Binder design problems on a Mesorhizobium peptidase

Target, a peptidase from unclassified Mesorhizobium (possibly one domain of it): MPSAIQKNWEVFLAGVSAHEKVHGATIVDMARRIEAATVGLTVPDDPKCSKIRVEMTKRLSALSQAQRQASRDFDRVELGQGGNLQKLILALVNGG
Starting binder, a 92-residue minibinder: SIEILNVLIEFLKVFIEYEENMLKYIKEWKKMIKKLEEKAKKEGNEEKLKRVEMLKKFAKGKSKEVKEELKELKKELEKIKKELEKEKKKNN

Every structure here is computed, not measured, and each reported effect rests on how a structure prediction model scores the interface.

1. Problem: The first mutant is Glu10→Ser/Lys62→Asn. In the parent, the binder's Glu10, on helix 1, touches the target's Leu60 and Ser64, hydrogen-bonds to Ser64 and forms a salt bridge with Arg68. Lys62, on helix 2, forms a salt bridge with the target's Glu20. What happens when both charges go?

Solution: The modelled interaction gets much weaker, and the parent stays. The model settles on no reliable pose, so no new contacts can be read. Losing two charges that each face an opposite charge is a likely reason, though the two mutations are not separated.

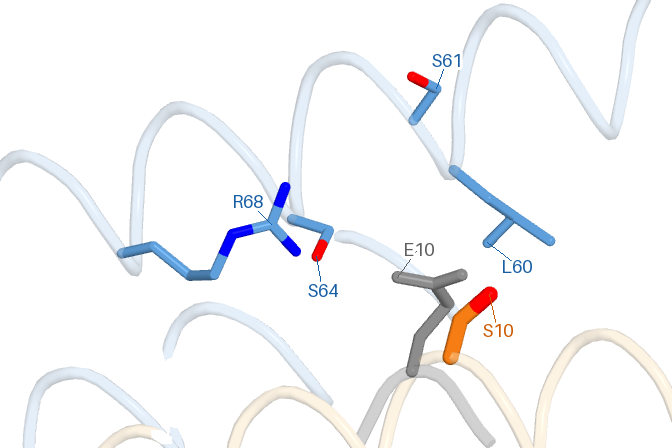
Close-up of Glu10→Ser, with the old side chain in gray, the new one in orange and the target's Leu60, Ser61, Ser64 and Arg68 in blue. Only one of the repeated predictions is pictured each time, with dashes for its possible hydrogen bonds; the text counts only contacts that most of the models share.

2. Problem: Next comes Asn21→His/Phe58→Met. Asn21, on helix 1, only grazes the target's Ser71, Arg72 and Asp75. Phe58, on helix 2, sits against the target's Trp9, Phe12 and Leu13. Can methionine replace the aromatic ring?

Solution: The mutant is predicted to be strongly deleterious, and the parent is kept. Again no dependable pose emerges. Methionine is hydrophobic but not aromatic, which may suit Trp9 and Phe12 less well; the histidine could also contribute.

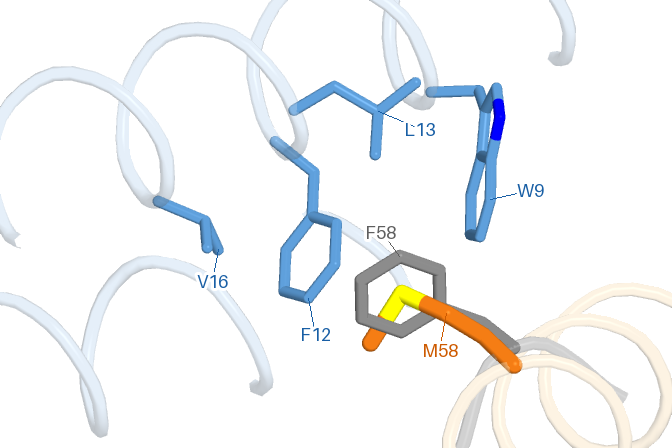
Close-up of Phe58→Met beside the target's Trp9, Phe12, Leu13 and Val16.

3. Problem: The mutant Glu3→Ser/Val7→Ile/Leu55→Arg changes both helices. Glu3 pairs with the target's Arg53 and rests on Met56, while Val7 touches Leu60. On helix 2, Leu55 lies against the target's Phe12, Ile89 and Leu92. How does the interface take an arginine there?

Solution: The predicted effect is strongly negative, so the parent is unchanged. The complex is not placed with confidence. A plausible cause is the positive charge put among hydrophobic target residues at position 55, but the three mutations are tested only together.

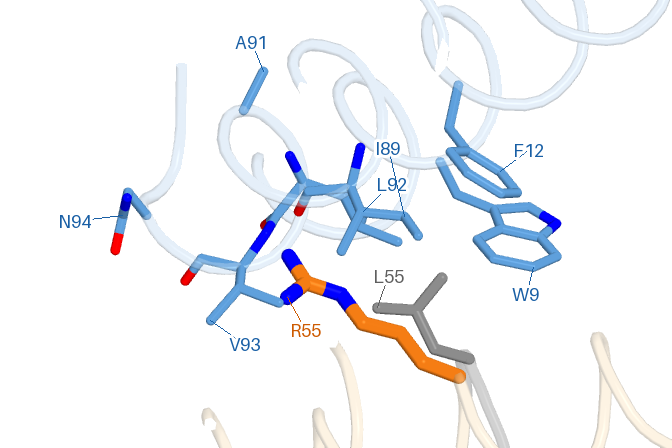
Close-up of Leu55→Arg, laid onto the earlier design's pose, near the target's Trp9, Phe12, Ile89, Ala91, Leu92, Val93 and Asn94.

4. Problem: Consider Asn21→Asp/Arg51→Asn. Asn21 grazes the target's Ser71, Arg72 and Asp75. Arg51, on helix 2, touches Ile5 and Val93, and its side chain hydrogen-bonds to Asn8 and to the backbone of Leu92. Does a new acid on helix 1 make up for a shorter side chain on helix 2?

Solution: It does not: the modelled interaction is far weaker, and the parent stands. Asp21 gains salt bridges with the target's Arg68 and Arg72, but Glu10 loses its own with Arg68. Asn51 keeps hydrogen bonds to the backbone of Leu92 and Val93 and loses Ile5 and Asn8, probably because it is smaller than arginine.

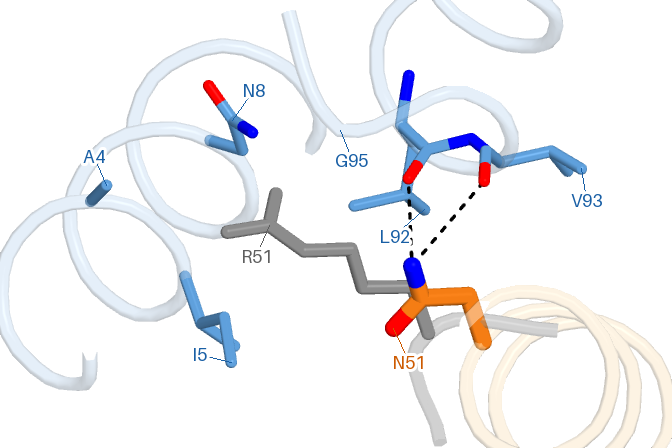
Close-up of Arg51→Asn with the target's Ala4, Ile5, Asn8, Leu92, Val93 and Gly95.

5. Problem: Now take Phe15→Tyr/Ala59→Phe. Phe15, on helix 1, touches the target's Ile27. Ala59, on helix 2, has no steady contact with the target. What might a large ring at 59 find?

Solution: The modelled interaction gets stronger, and both mutations are carried into the new parent. Tyr15 still touches Ile27, while Phe59 now lies against the target's Phe12 and Ile89. The added hydrophobic surface at 59 is a likely contributor, although the pair is not separated. Some contacts disappear, including Val14 with Ile27.

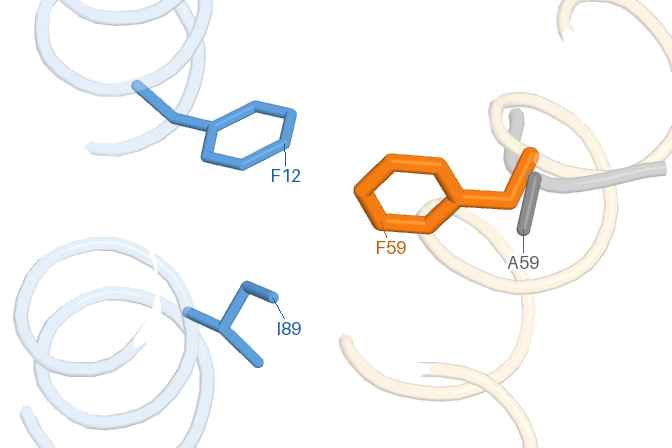
Close-up of Ala59→Phe next to the target's Phe12 and Ile89.

6. Problem: On the new parent, the mutant is Glu17→Pro/Tyr25→Trp/Lys48→Phe. Glu17 touches the target's Arg68 and Arg72, with a salt bridge to Arg72. Tyr25, also on helix 1, touches Asp75, Leu79 and Gly80. Lys48, on helix 2, rests on Val93 and hydrogen-bonds to Asn94. Do these changes suit their neighbors?

Solution: The mutant is predicted to be highly deleterious and is dropped. No trustworthy pose remains. Proline fits poorly inside a helix, and at 17 it also removes a negative charge facing arginines; that may be enough, but the other two mutations cannot be cleared.

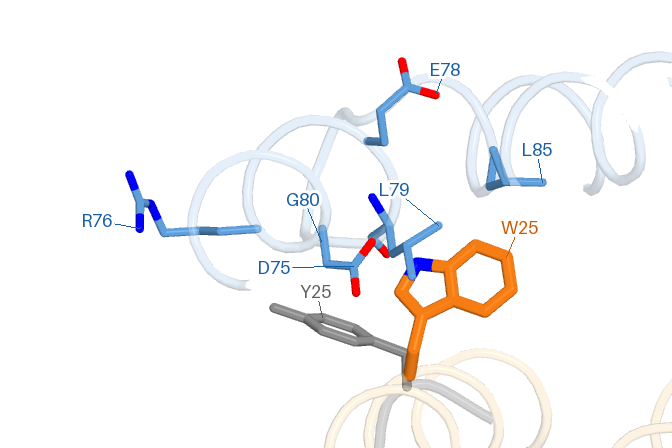
Close-up of Tyr25→Trp, laid onto the earlier design's pose, with the target's Asp75, Arg76, Glu78, Leu79, Gly80 and Leu85.

7. Problem: The same parent receives Glu17→Ser/Tyr25→Asp/Val52→Pro. Glu17 and Tyr25 have the contacts just described, and Val52, on helix 2, touches the target's Val93. What does this trio do?

Solution: The predicted effect is negative and large, leaving the parent in place. The model gives no firm pose to inspect. Proline within helix 2 is a reasonable suspect, yet the lost charge at 17 and the new one at 25 are mixed in with it.

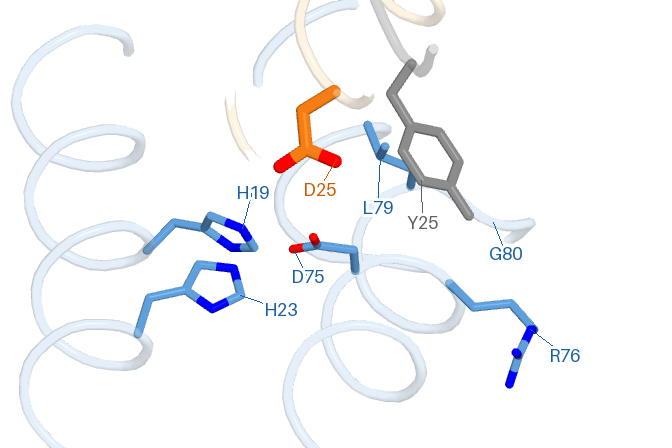
Close-up of Tyr25→Asp with the target's His19, His23, Asp75, Arg76, Leu79 and Gly80.

8. Problem: In Glu3→Asp/Glu10→Ser/Arg51→Thr, three polar residues shrink. Glu3 forms a salt bridge with the target's Arg53. Glu10 touches Leu60 and Ser64, hydrogen-bonds to Ser64 and pairs with Arg68. Arg51 reaches Ile5, Asn8, Val93 and the backbone of Leu92. Can smaller side chains hold on?

Solution: The modelled interaction gets weaker, and the parent remains. Asp3 touches Met56 instead of pairing with Arg53, Ser10 keeps only a hydrogen bond from its own backbone to Ser64, and Thr51 touches just Leu92 and Val93. The loss of charge at 10 and 51 probably matters, in shares that cannot be told apart.

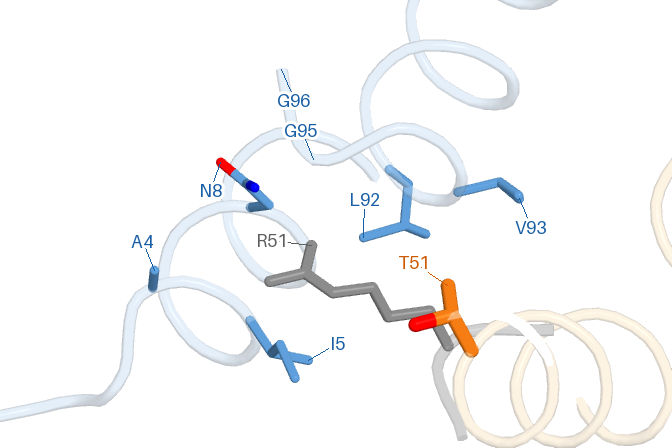
Close-up of Arg51→Thr with the target's Ala4, Ile5, Asn8, Leu92, Val93, Gly95 and Gly96.

9. Problem: The mutant Lys48→Ala/Phe59→Arg/Lys62→Arg lies wholly on helix 2. Lys48 touches the target's Val93 and hydrogen-bonds to Asn94, Phe59 rests on Phe12 and Ile89, and Lys62 pairs with Glu20. Which of these contacts survive?

Solution: The mutant is predicted to be severely deleterious, so the parent holds. Arg62 keeps the salt bridge with Glu20, but Ala48 just grazes Val93 and Arg59 has no steady contact. A charged side chain is likely a poor match for Phe12 and Ile89, though Lys48→Ala may share the blame.

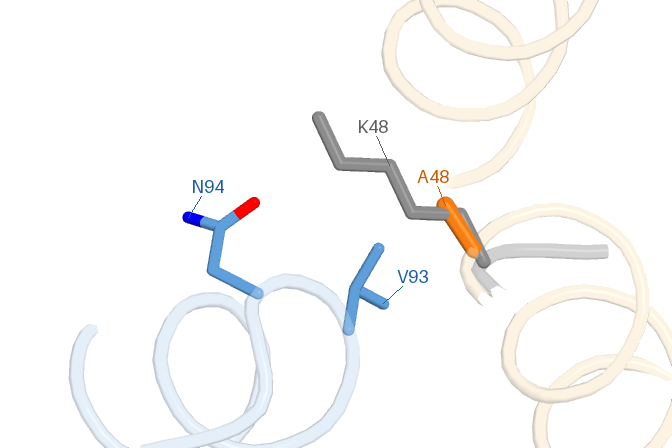
Close-up of Lys48→Ala beside the target's Val93 and Asn94.

10. Problem: Here the mutations are Glu17→Asp/Glu28→Val/Trp29→Leu, all on helix 1. Glu17 touches the target's Arg68 and Arg72, pairing with the latter. Glu28 has no steady contact. Trp29 lies against Leu79, Leu85 and Ile89 and hydrogen-bonds to the backbone of Leu79. Is the big ring worth keeping?

Solution: The predicted effect is positive, and all three mutations join the new parent. Asp17 keeps the salt bridge with Arg72, and Val28 grazes Gln86. Leu29 touches Gln86 and Ile89, giving up Leu79 and Leu85. The contacts do not clearly explain the gain; leucine at least stays hydrophobic against Ile89.

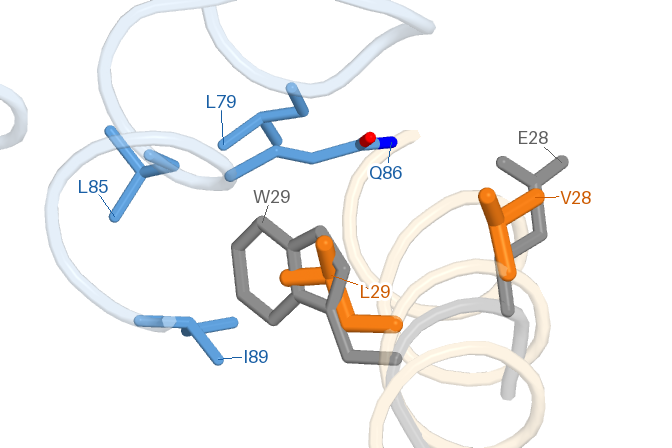
Close-up of Trp29→Leu and Glu28→Val with the target's Leu79, Leu85, Gln86 and Ile89.

11. Problem: From this parent comes Lys13→Arg/Leu29→Ala/Phe58→Ser. Lys13 touches the target's Arg68, and Leu29 touches Gln86 and Ile89. Phe58 sits among Trp9, Phe12 and Leu13. How much does trimming cost?

Solution: A great deal: the modelled interaction becomes far weaker, and the parent is retained. The pose is too uncertain to show new contacts. Two hydrophobic side chains shrink at once, and serine is also polar, so lost hydrophobic contact is the likely reason.

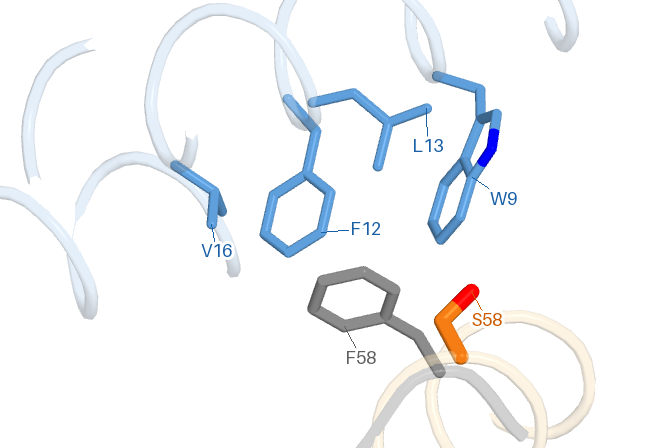
Close-up of Phe58→Ser, laid onto the earlier design's pose, with the target's Trp9, Phe12, Leu13 and Val16.

12. Problem: The mutant Glu3→Pro/Tyr25→Gly/Ile80→Thr removes a salt bridge and a ring. Glu3 pairs with the target's Arg53, Tyr25 touches Asp75, Arg76, Leu79 and Gly80, and Ile80, on helix 2, has no steady contact. Are these losses felt?

Solution: The mutant is predicted to be neutral, and the parent is not replaced. Pro3 and Thr80 have no steady contact, and Gly25 scarcely meets Leu79. Leu29 shifts from Gln86 to Leu79. The contacts alone would suggest a loss, so Glu3 and Tyr25 may contribute little here, unless opposite effects cancel.

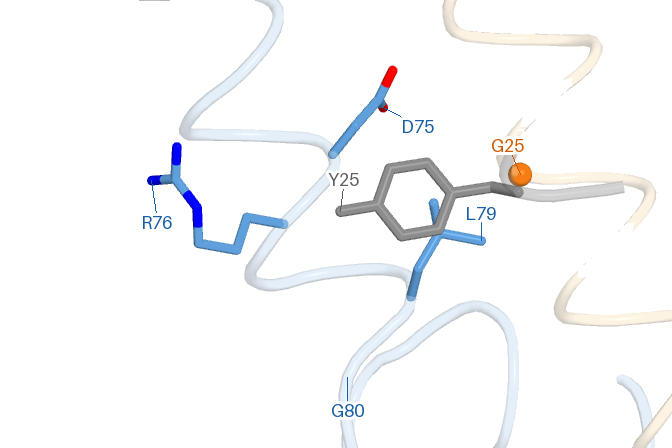
Close-up of Tyr25→Gly with the target's Asp75, Arg76, Leu79 and Gly80.

13. Problem: Now Glu3→Lys/Leu36→Val/Arg51→Lys. Glu3 pairs with the target's Arg53, and Leu36, near the end of helix 1, touches Leu90. Arg51 holds Ile5, Asn8, Val93 and the backbone of Leu92. Is keeping the positive charge at 51 enough?

Solution: The predicted effect is strongly negative; the parent stays. Lys51 keeps Val93 and the hydrogen bond to the backbone of Leu92 but loses Ile5 and Asn8. Lys3 touches Met56, and Val36 moves to Val93. Lysine's different size and shape at 51 may explain part of this, as may a positive charge at 3 near Arg53.

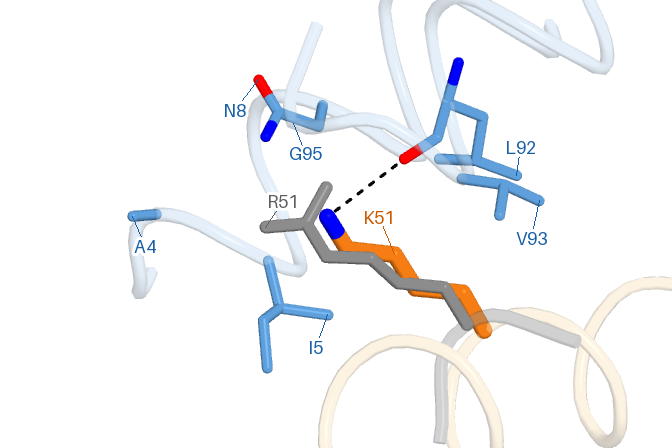
Close-up of Arg51→Lys with the target's Ala4, Ile5, Asn8, Leu92, Val93 and Gly95.

14. Problem: The next mutant is Leu29→Lys/Arg51→Gln/Phe58→Gly. Leu29 touches the target's Gln86 and Ile89, Arg51 keeps the contacts listed above, and Phe58 fills the space by Trp9, Phe12 and Leu13. What is left to hold the two chains together?

Solution: Too little, by the model's account: the mutant is predicted to be very deleterious, and the parent survives. No convincing pose is found. Glycine has no side chain to offer the hydrophobic residues around 58, a likely factor beside the two other losses.

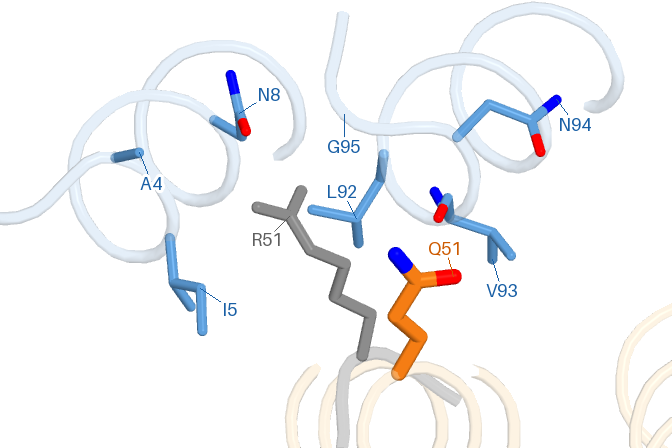
Close-up of Arg51→Gln, laid onto the earlier design's pose, with the target's Ala4, Ile5, Asn8, Leu92, Val93, Asn94 and Gly95.

15. Problem: Asn6→Met/Met32→Phe/Lys88→Ile adds hydrophobic character. Asn6, on helix 1, grazes the target's Thr57 and Leu60. Met32, further along, touches Gln86, Ile89 and Leu90. Lys88, on helix 2, has no steady contact. Does the target welcome it?

Solution: The modelled interaction gets stronger, and all three mutations enter the new parent. Met6 now touches Arg53, Met56 and Thr57; Phe32 keeps Gln86 and Ile89 but not Leu90; Ile88 grazes Arg53. Glu3 trades its salt bridge with Arg53 for contact with Met56. Greater hydrophobic contact at 6 probably helps, but no mutation is isolated.

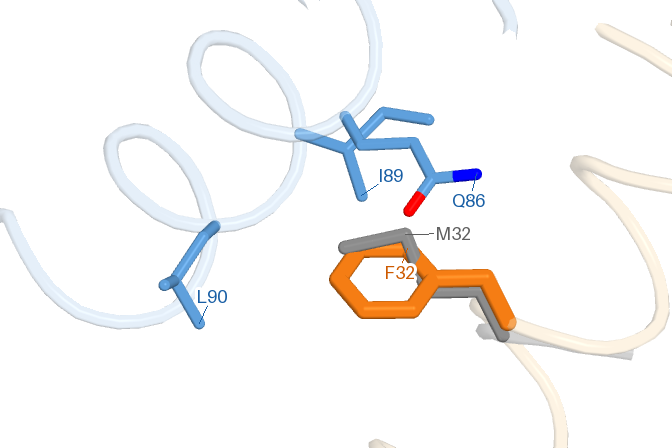
Close-up of Met32→Phe with the target's Gln86, Ile89 and Leu90.

16. Problem: Ile2→Thr/Leu29→Tyr/Phe32→Lys follows, all on helix 1. Ile2 touches the target's Arg53, while Leu29 and Phe32 both touch Gln86 and Ile89. Can a tyrosine with more contacts offset a lysine?

Solution: The predicted effect is negative, so the parent is kept. Tyr29 touches Leu79, Gln86 and Ile89 and hydrogen-bonds to the backbone of Leu79, but Lys32 barely meets Gln81 and Gln86, and Thr2 only brushes Arg53. Swapping a hydrophobic ring for a charge at 32 is the likeliest drawback.

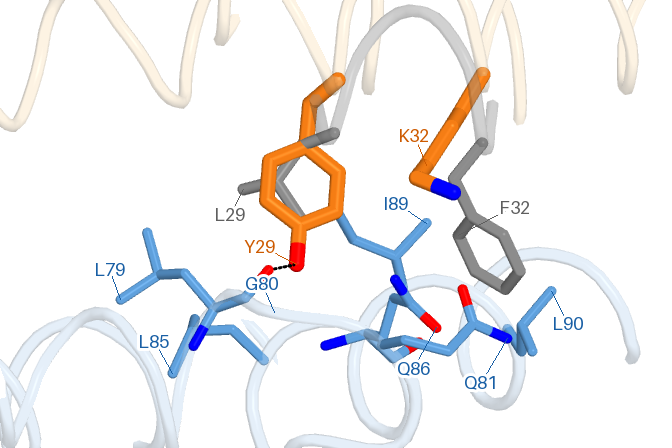
Close-up of Leu29→Tyr and Phe32→Lys with the target's Leu79, Gly80, Gln81, Leu85, Gln86, Ile89 and Leu90.

17. Problem: In Glu3→Tyr/Lys13→Val/Ile33→Met, Glu3 starts on the target's Met56, Lys13 grazes Arg68, and Ile33 touches Ile89. Does a larger side chain at 3 add anything?

Solution: The mutant is predicted to be neutral, and the parent goes on unchanged. Tyr3 gains Thr38, with a hydrogen bond, and keeps Met56. Val13 touches Arg68, and Met33 keeps Ile89. Glu10 loses its salt bridge with Arg68, which may offset the gain.

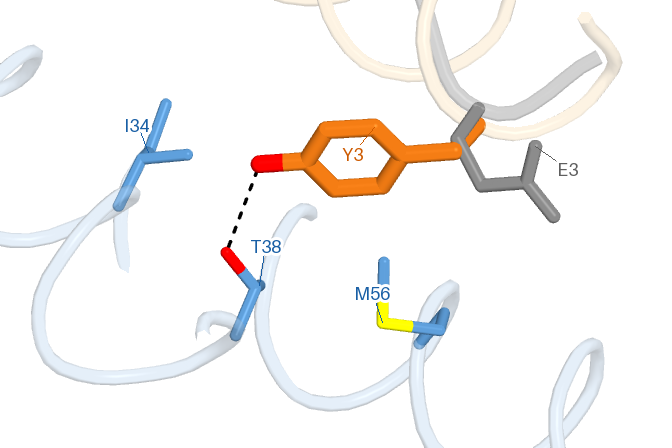
Close-up of Glu3→Tyr with the target's Ile34, Thr38 and Met56.

18. Problem: Phe32→Trp/Met54→Leu/Phe59→His alters two rings and a methionine. Phe32 touches the target's Gln86 and Ile89. On helix 2, Met54 touches Ile5 and Trp9, and Phe59 touches Phe12 and Ile89. Will other rings do?

Solution: The modelled interaction gets much weaker, and the parent stays. Trp32 touches only Leu90, Leu54 keeps Trp9 but loses Ile5, and His59 has no steady contact. Histidine is more polar than phenylalanine, a likely mismatch with Phe12 and Ile89, while tryptophan's bulk may also disturb the fit.

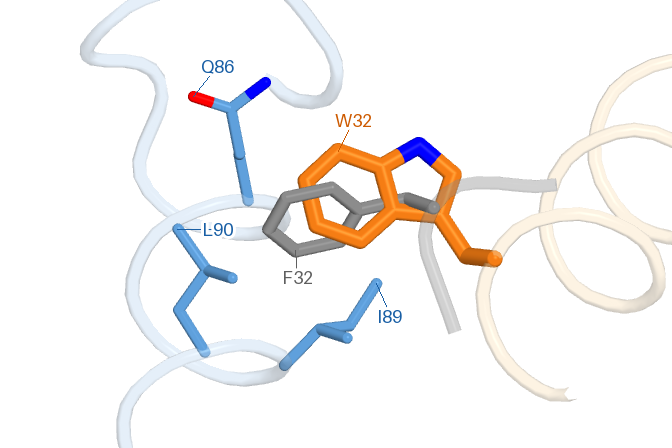
Close-up of Phe32→Trp with the target's Gln86, Ile89 and Leu90.

19. Problem: Leu29→Lys/Lys50→Met/Met54→Leu spans both helices. Leu29 touches the target's Gln86 and Ile89, Lys50 touches Ile5, and Met54 touches Ile5 and Trp9. Can lysine serve at 29?

Solution: The mutant is predicted to be deleterious, and the parent is not displaced. Lys29 touches Leu85 and Ile89 and hydrogen-bonds to the backbone of Leu79; Met50 keeps Ile5; Leu54 swaps Ile5 for Met1. A charge beside Leu85 and Ile89 is a probable cost, though Met54→Leu may add to it.

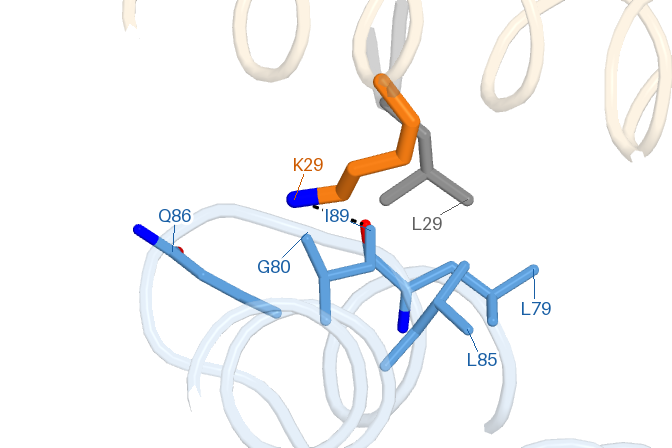
Close-up of Leu29→Lys with the target's Leu79, Gly80, Leu85, Gln86 and Ile89.

The best design is therefore the mutant of Problem 15, carrying Asn6→Met/Phe15→Tyr/Glu17→Asp/Glu28→Val/Trp29→Leu/Met32→Phe/Ala59→Phe/Lys88→Ile. Its modelled interaction is far stronger than the starting binder's, with a confidently predicted interface.

Final binder: SIEILMVLIEFLKVYIDYEENMLKYIKVLKKFIKKLEEKAKKEGNEEKLKRVEMLKKFFKGKSKEVKEELKELKKELEKIKKELEKEIKKNN

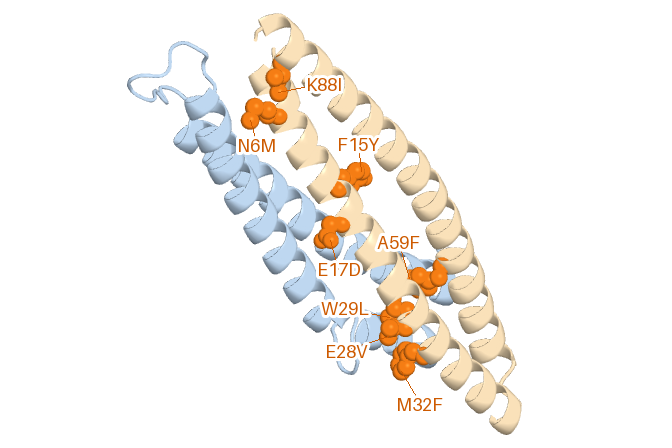
The whole final complex, with the target in pale blue, the binder in pale orange and the side chains that differ from the start as orange spheres.

What this target wants from a binder

The predictions favor a hydrophobic core supported by well-placed charges. On helix 2, Leu55, Phe58 and Phe59 meet the target's Trp9, Phe12, Leu13, Ile89 and Leu92. Position 58 favors phenylalanine: every mutant with methionine, serine or glycine there fares far worse, always alongside other mutations. Position 59 favors a hydrophobic ring over arginine or histidine. On helix 1, positions 29 and 32 favor uncharged, hydrophobic side chains against Gln86 and Ile89, with leucine and phenylalanine in the best design, and Met6 adds contact near Met56.

Among the polar positions, Arg51 looks hard to replace: asparagine, threonine, lysine and glutamine all appear only in weaker mutants, though never alone. An acid at 10 and another at 17 suit the target's Arg68 and Arg72, and a positive charge at 62 suits Glu20. Positions 3 and 25 seem more forgiving, since some mutants that change them are neutral.

The predictions advise against charges in the hydrophobic core, trimming its large side chains, and proline in the middle of either helix. Because mutations are always tested in groups, these remain leanings about single positions, not proofs.